The target is the chaperone modulator CbpM from Riemerella columbina.

Target sequence: MKDRISAQECVQLYQIDLHFIEALEDSGLIQPLVEDNIKYIIYEDLSALERFANWHYDLEINMAGLEVIHHLLQKIESLQTQNHRLRVGFTDVAL

Starting minibinder sequence: RRRRRRRMREALQSLSIDAFVIALELLVALFRGDMDATDDYLEQLVEMGIDEEELVYIIAGIFQEISPEEIAGMSPEEAYEFARRKQ

Co-folded model of the target and the binder:
């Protein structure tokens, strides 16, 4: 049952603002779960939250940029599922 | 944190102007809803050897200087001029 972390714990763990979590939620980049009046970040979203935080705080990418990056990475993954040529170039080899 | 910014700047300096031009044209196509062009530009970047980290750095560099609205209205000539100045 440790498949989630409260938003307040995420603030401390990732050194981020609660407003940032709310912005990610409003943009659809994460989908928090509310249980017992507490907002939780589910396990499936934790790696994305960490990446969005690194991009936003370290590289100063605004919400519009995060949405574009997320969309493009998803599109590459989708294209790779439909066309295996892209998989060779993007996901496969650490040489 | 400041080290990640330095690494981004170093990576961007090593990328060809062609990668920046294609990335900007990709964004223009994306914001105009031209899905076929978007897919084509993405494939071109992948074929050039642009990896996930480099793509993030390119997009970050572009959005530091230009807004989505400005990108959506950009002509091919404006996109080329922006990419040239960025390098």
């Amino acid at each position: 049952m440790k498949d989630r972390i409260s938003a307040q714990e995420c603030v401390q763990l990732y050194q981020i603002d609660l407003h940032f979590i709310e912005a990610l939620e409003d943009s659809g980049l994460i989908q928090p779960l509310v249980e017992d009046n507490i907002k939780y970040i589910i396990y499936e979203d934790l790696s994305a939250l960490e990446r969005f935080a690194n991009w936003h705080y370290d590289l100063e990418i605004n919400m519009a940029g995060l949405e574009v990056i997320h969309h493009l990475l998803q599109k590459i993954e989708s294209l790779q599922t439909q066309n295996h040529r892209l998989r060779v170039g993007f996901t496969d080899v650490a040489l | 944190r400041r080290r990640r910014r330095r690494r981004m700047r170093e990576a961007l300096q090593s990328l060809s102007i062609d990668a920046f031009v294609i990335a900007l044209e990709l964004l223009v196509a994306l914001f105009r809803g031209d899905m076929d062009a978007t897919d084509d530009y993405l494939e071109q970047l992948v074929e050039m050897g642009i990896d996930e980290e480099e793509l993030v750095y390119i997009i970050a560099g572009i959005f530091q200087e230009i807004s989505p609205e400005e990108i959506a209205g950009m002509s091919p000539e404006e996109a080329y001029e922006f990419a040239r100045r960025k390098q």

All structures and effects on binding described here are computer predictions rather than measurements.

## Variant 1: Asp39→Asn/Leu55→Met

In the starting design, binder Asp39 on helix 3 forms a salt bridge with target Lys75, and Leu55 on helix 4 grazes target Leu73 and Ile76. With both replaced, computed binding goes down, and the starting design remains the current lead.

Asn39 lies against target Leu79, Met55 finds no steady partner, and binder Leu42 loses contact with Lys75. A neutral amide cannot replace the charge pairing, which is a plausible cost, though the methionine may share responsibility.

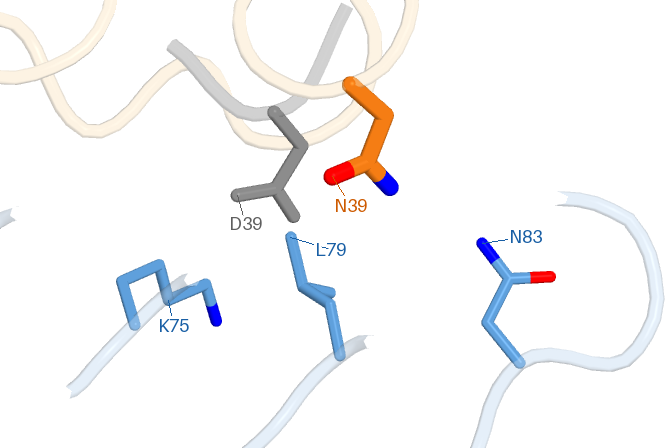
Asp39→Asn near target Lys75, Leu79 and Asn83, with the old side chain in gray, the new one in orange and target residues in blue. Only one of the repeated predictions is pictured each time, with dashes for its possible hydrogen bonds; a bond that most other predictions lack is treated as absent in the text.

## Variant 2: Arg5→Met/Asp39→Asn/Leu42→Gln

Binder Arg5, on helix 1, touches target Asp58 and pairs with Glu60. On helix 3, Asp39 pairs with target Lys75 while Leu42 rests against Lys75 and Ile76. Computed binding drops steeply, and the edits are discarded.

No reliable complex is predicted, so there are no new contacts to examine. Removing two salt bridges while making a hydrophobic contact polar may be too much at once.

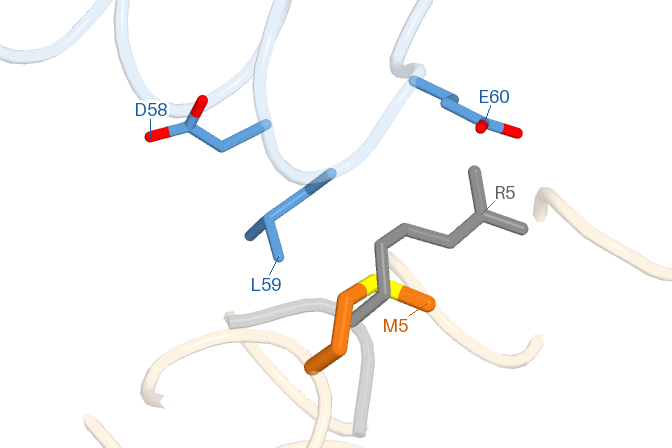
Arg5→Met beside target Asp58, Leu59 and Glu60.

## Variant 3: Val46→Leu

Val46, on binder helix 3, contacts Leu86 and Phe90 near the target's C-terminus. This single edit sends computed binding up, and the variant becomes the current lead.

Leu46 itself only brushes target Ile76, but the binder shifts. Its helix 4 gains contacts: Glu52 with target Ile76, Val56 with Leu73, and Ala60 with Leu59. The longer side chain probably helps indirectly, by favoring a position that seats helix 4 better on the target's hydrophobic surface.

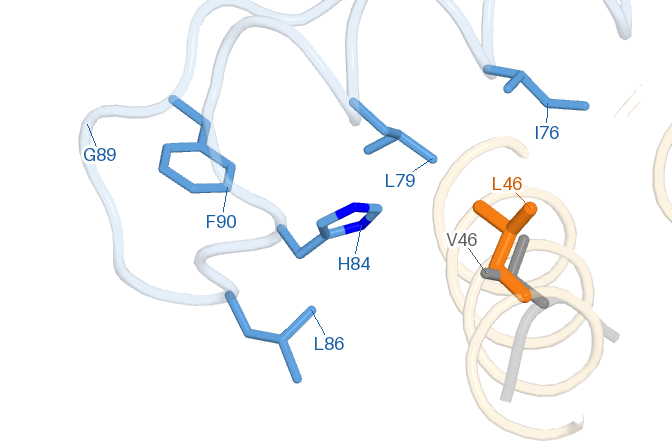
Val46→Leu with target residues including Ile76, Leu79, Leu86 and Phe90.

## Variant 4: Leu26→Ile/Leu27→His/Glu52→Tyr

On binder helix 2, Leu26 contacts target Leu72, and Leu27 lightly touches Val68 and Leu72. Glu52 lies against target Leu73 and Ile76. Computed binding goes far down, so the current lead stands.

The prediction yields no trustworthy arrangement of the two chains. A polar histidine beside hydrophobic residues, altered branching at position 26 or a bulky ring at 52 could each disturb the fit.

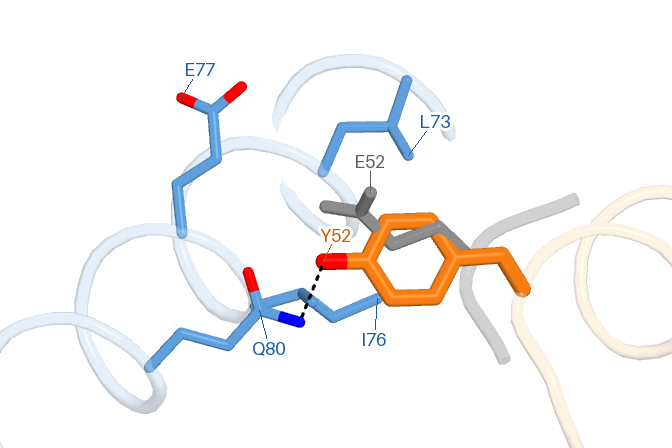
Glu52→Tyr near target Leu73, Ile76, Glu77 and Gln80.

## Variant 5: Arg2→Asn/Arg5→Met/Met35→Asp

Binder Arg2 has no steady target contact, and Met35 on helix 3 skims target Lys75. Arg5 pairs with target Glu60 and hydrogen-bonds to the backbone of Asp58. Computed binding goes up, and all three edits pass into the current lead.

Asn2 now makes the hydrogen bond to the Asp58 backbone, while Met5 and binder Arg4 settle against target Leu59. Asp35 still only skims Lys75. Covering Leu59 while keeping a backbone bond may outweigh the lost salt bridge, although no edit is tested alone. Since Met5 is tolerated here, variant 2 more likely suffered from its helix 3 edits.

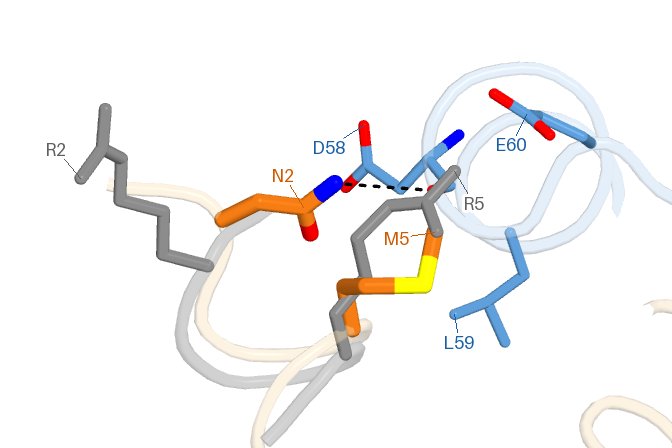
Arg5→Met and Arg2→Asn beside target Asp58, Leu59 and Glu60.

## Variant 6: Arg1→Ser/Ile17→Glu

Neither Arg1, at the binder's N-terminus, nor Ile17, on helix 2, holds a steady contact with the target. Replacing them raises computed binding, and this variant takes over as the current lead.

Ser1 just reaches target Asp58, and Glu17 makes no lasting contact. Binder Pro68 regains a contact with target Asn62 that was lost in variant 5, while Leu46 slips from Ile76. These small changes do not clearly explain the gain.

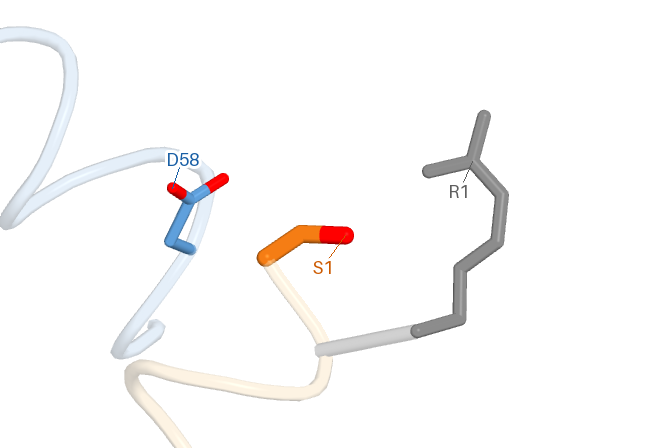
Arg1→Ser near target Asp58, with the old binder laid onto the new pose.

## Variant 7: Ala19→Val/Tyr57→Ala

Binder Ala19, on helix 2, has no steady partner on the target, whereas Tyr57 on helix 4 leans on target Leu59. Computed binding goes down, and neither edit is kept.

Neither new residue engages the target. Binder Met5 also loses Leu59, Arg4 loses Asn54, and Phe63 loses Val68. The tyrosine ring may help organize the cluster around Leu59 in a way a methyl group cannot, though Val19 could also affect the fold.

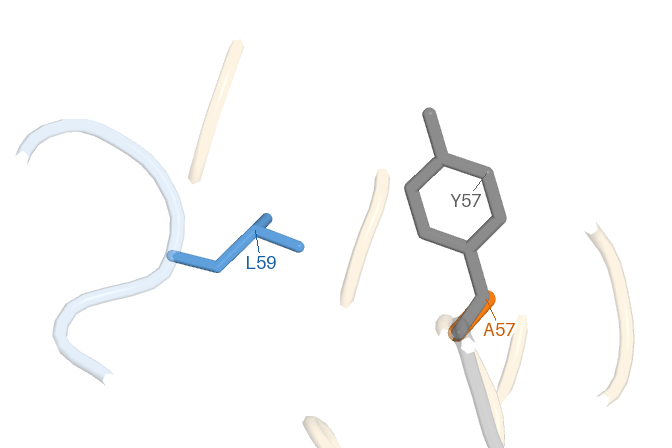
Tyr57→Ala beside target Leu59.

## Variant 8: Leu26→His/Leu55→Ser/Phe63→Met

Binder Leu26 touches target Leu72, and Leu55 grazes Ile76. Phe63, on helix 4, covers target Ile61, Gly65 and Val68. The result is a large fall in computed binding, leaving the current lead unchanged.

The model cannot place this binder with any certainty. Two leucines turn polar and an aromatic ring disappears, which could weaken both the interface and the binder's own packing.

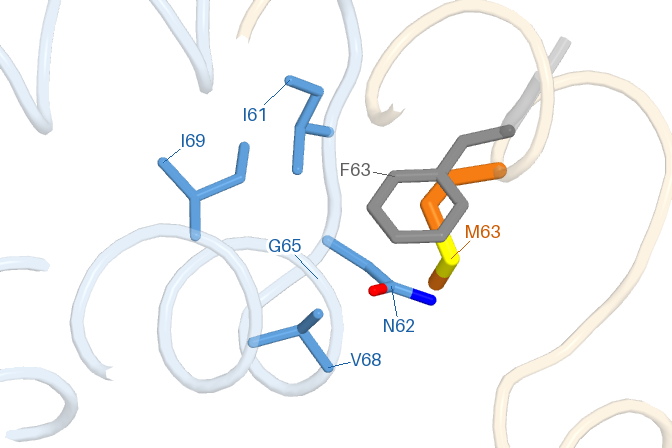
Phe63→Met with target Ile61, Asn62, Gly65, Val68 and Ile69.

## Variant 9: Arg4→Asn/Glu69→Phe

Binder Arg4 lies along target Asn54, Asp58 and Leu59, forming a salt bridge with Asp58. Glu69, on helix 5, hydrogen-bonds to target Asn62. Computed binding declines, and the pair is dropped.

Asn4 hydrogen-bonds to Asp58 and still touches Leu59, but lacks the charge and no longer reaches Asn54. Phe69 has no steady partner, and neighboring Pro68 loses target Asn62 and Gly65. Either polar anchor could account for the decline.

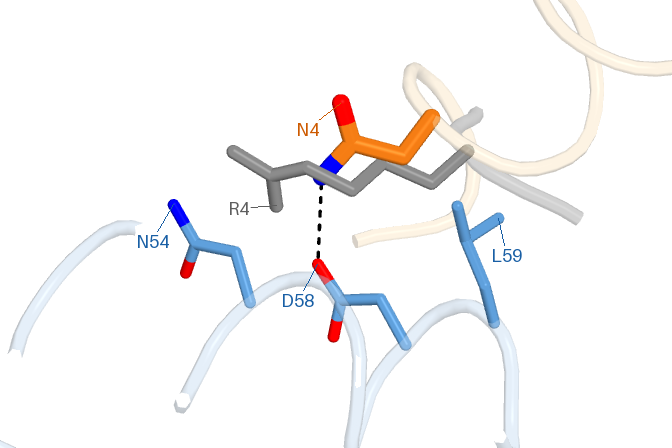
Arg4→Asn near target Asn54, Asp58 and Leu59.

## Variant 10: Glu52→Lys/Phe63→Met

Toward opposite ends of binder helix 4, Glu52 contacts target Leu73 and Ile76, and Phe63 contacts Ile61, Gly65 and Val68. Computed binding goes down, so the current lead is retained.

Lys52 keeps both contacts and adds a salt bridge with target Glu77. Met63 touches Ala64, Gly65 and Val68 but loses Ile61. Binder Leu46 and Ile59 gain contacts, while Leu30, Ala60 and Pro68 lose some. A flexible chain may fill the space over Gly65 less well than a flat ring, and the added salt bridge does not guarantee a net gain.

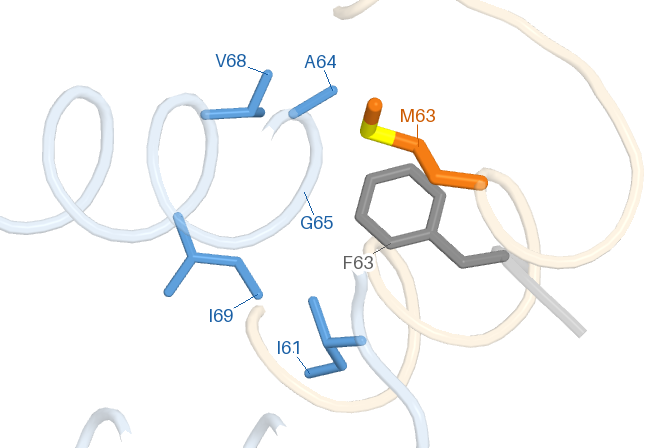
Phe63→Met with target Ile61, Ala64, Gly65, Val68 and Ile69.

## Variant 11: Leu30→Met/Gln64→Asn/Pro68→Arg

Binder Leu30, on helix 2, meets target Val68, His71 and Leu72. Gln64 hydrogen-bonds to the backbone of target Leu59, and Pro68 sits against Asn62, Ala64 and Gly65. Computed binding goes down sharply, and the edits are set aside.

Met30 loses His71, and Asn64, one methylene shorter than glutamine, loses the backbone bond. Arg68 gives up proline's close fit for a salt bridge with target Glu67. Binder Arg4 also lets go of Asn54 and Leu59. Despite some new leucine contacts elsewhere, the likely problem is a looser grip on the target's loop and its flanks.

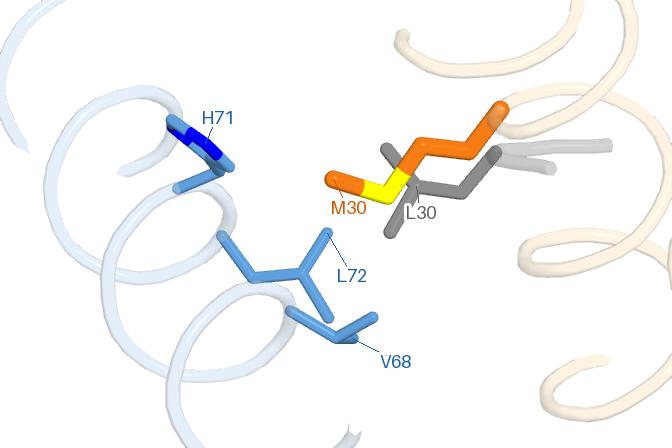
Leu30→Met beside target Val68, His71 and Leu72.

## Variant 12: Thr38→Phe/Glu52→His/Val56→His

Binder Thr38 touches target Lys75, Glu52 touches Leu73 and Ile76, and Val56 nestles among Trp55, Ile69 and Leu73. Computed binding falls a long way, and the current lead holds.

No dependable docking emerges. Histidine seems a poor match for the hydrophobic recess that holds Val56, but with three rings introduced together the cause is uncertain.

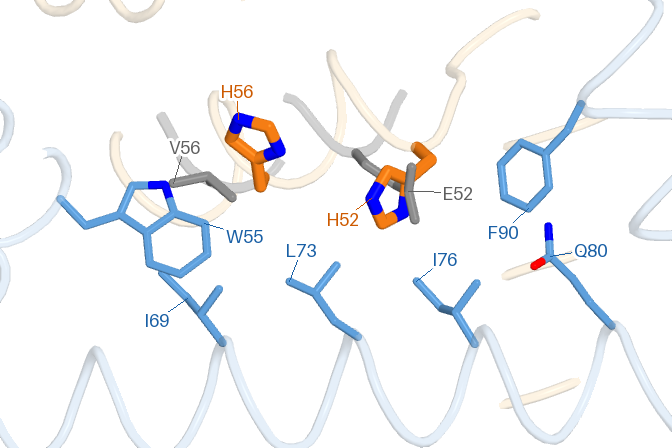
Glu52→His and Val56→His with target residues including Trp55, Ile69, Leu73 and Ile76.

## Variant 13: Leu27→Val

Binder Leu27 makes only glancing contact with target Val68 and Leu72. With valine in its place, computed binding goes down, so leucine stays.

Val27 grazes Val68 alone, and the interface rearranges. Binder Leu46, Leu55 and Ile59 gain contacts, but Arg4 loses target Asn54, Val56 loses Leu73, and Ala60 loses Leu59. The last two contacts had arrived with Leu46. Leu27 may therefore support the placement of the helices, a job for which shorter, β-branched valine is less suited.

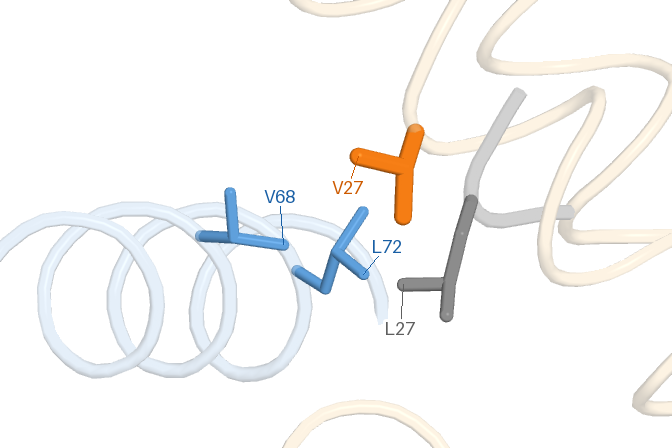
Leu27→Val near target Val68 and Leu72.

## Variant 14: Arg4→Ala/Leu24→Ala/Phe31→Gln

Binder Arg4 pairs with target Asp58 and touches Asn54 and Leu59. On helix 2, Leu24 has no steady target contact, and Phe31 rests on target Val68. Computed binding is lower, and none of the edits is adopted.

Ala4 keeps only Leu59, Gln31 scarcely reaches Val68, and Ala24 stays out of contact. As in variant 9, losing the Asp58 salt bridge accompanies a decline, though reduced cover of Val68 may matter too.

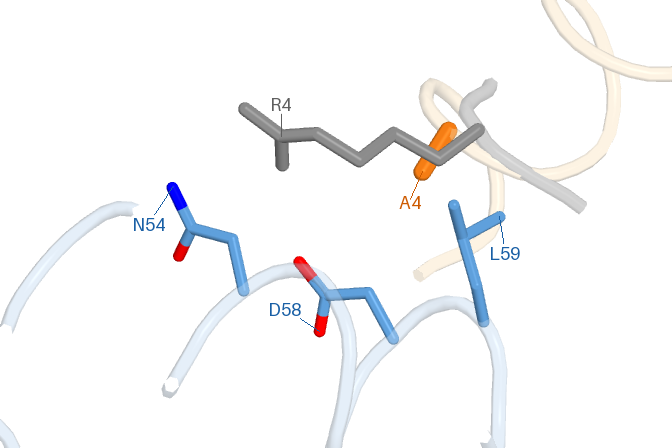
Arg4→Ala near target Asn54, Asp58 and Leu59.

## Variant 15: Leu26→Gly/Asp35→Glu/Leu46→Val

Binder Leu26 contacts target Leu72, while Asp35 and Leu46 only brush Lys75 and Ile76, respectively. Computed binding goes down, and the current lead carries on.

Glu35 forms a salt bridge with target Lys75, and binder Glu52 forms one with Arg51. However, Gly26 loses Leu72, and Val46 merely grazes Ile76 and Gln80. Binder Leu30 loses Val68, Glu52 loses Ile76, and Val56 loses Leu73. This partly reverses the gains of variant 3, as might be expected from restoring valine, and glycine may also destabilize helix 2.

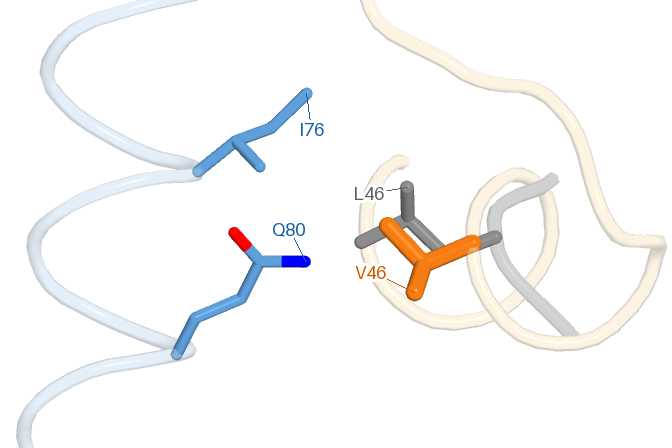
Leu46→Val beside target Ile76 and Gln80.

## Variant 16: Ser1→Arg/Gly61→Ala

Binder Ser1 lightly touches target Asp58, and Gly61 on helix 4 has no steady target contact. Computed binding decreases, and both edits are rejected.

Neither new residue engages the target, yet binder Glu52 loses Ile76, Val56 loses Leu73, and Pro68 loses Asn62. The effect appears indirect. It agrees with variant 6 in favoring serine at position 1, but neither comparison isolates that edit.

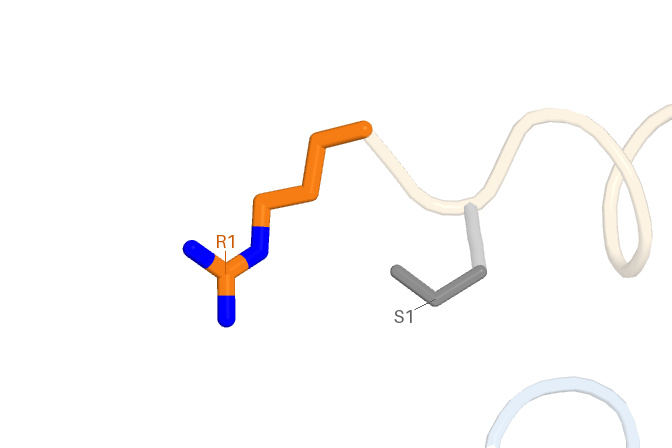
Ser1→Arg, with the old binder laid onto the new pose and no target residue close enough to be drawn.

## What the predictions favor

The best design is variant 6, which carries Arg1→Ser/Arg2→Asn/Arg5→Met/Ile17→Glu/Met35→Asp/Val46→Leu. Its computed binding is far above that of the starting design, and its interface is predicted with confidence.

Final sequence: SNRRMRRMREALQSLSEDAFVIALELLVALFRGDDDATDDYLEQLLEMGIDEEELVYIIAGIFQEISPEEIAGMSPEEAYEFARRKQ

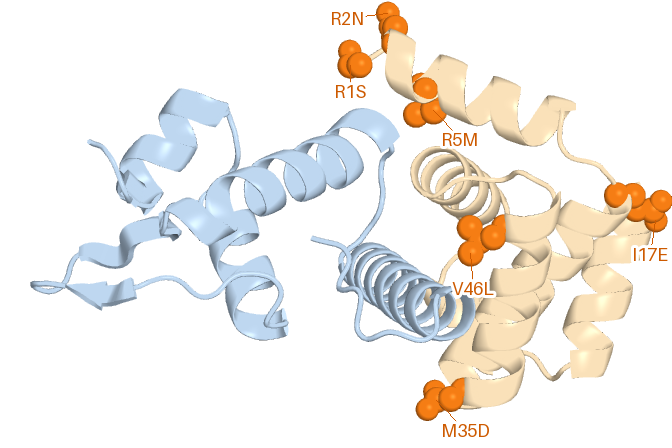
The whole final complex, with the target in pale blue, the binder in pale orange and side chains that differ from the start as orange spheres.

The predictions favor close hydrophobic cover of two neighboring target regions. Around target Leu59 and Ile61, this comes from binder Met5, Met8, Tyr57, Ala60 and Phe63. Along the target helix bearing Val68, Ile69, Leu72, Leu73 and Ile76, it comes from binder Leu26, Leu30, Phe31, Leu42, Val56 and Ile59, with Phe63 bridging the two regions. Leucine is preferred over valine at binder positions 27 and 46, the only positions tested alone, even though both barely reach the target.

Around this core, the favored binder has a positive side chain at position 4 for target Asp58 and a negative one at 39 for Lys75. Gln64 reaches the Leu59 backbone, Glu69 hydrogen-bonds to Asn62, and compact Pro68 fits beside Ala64 and Gly65. These preferences are inferred from the structures and from combined edits.

The predictions argue against polar or much smaller residues in the hydrophobic core, histidine at the tightly fitted position 56, and trading close packing for new salt bridges, which in these variants never make up for the accompanying losses.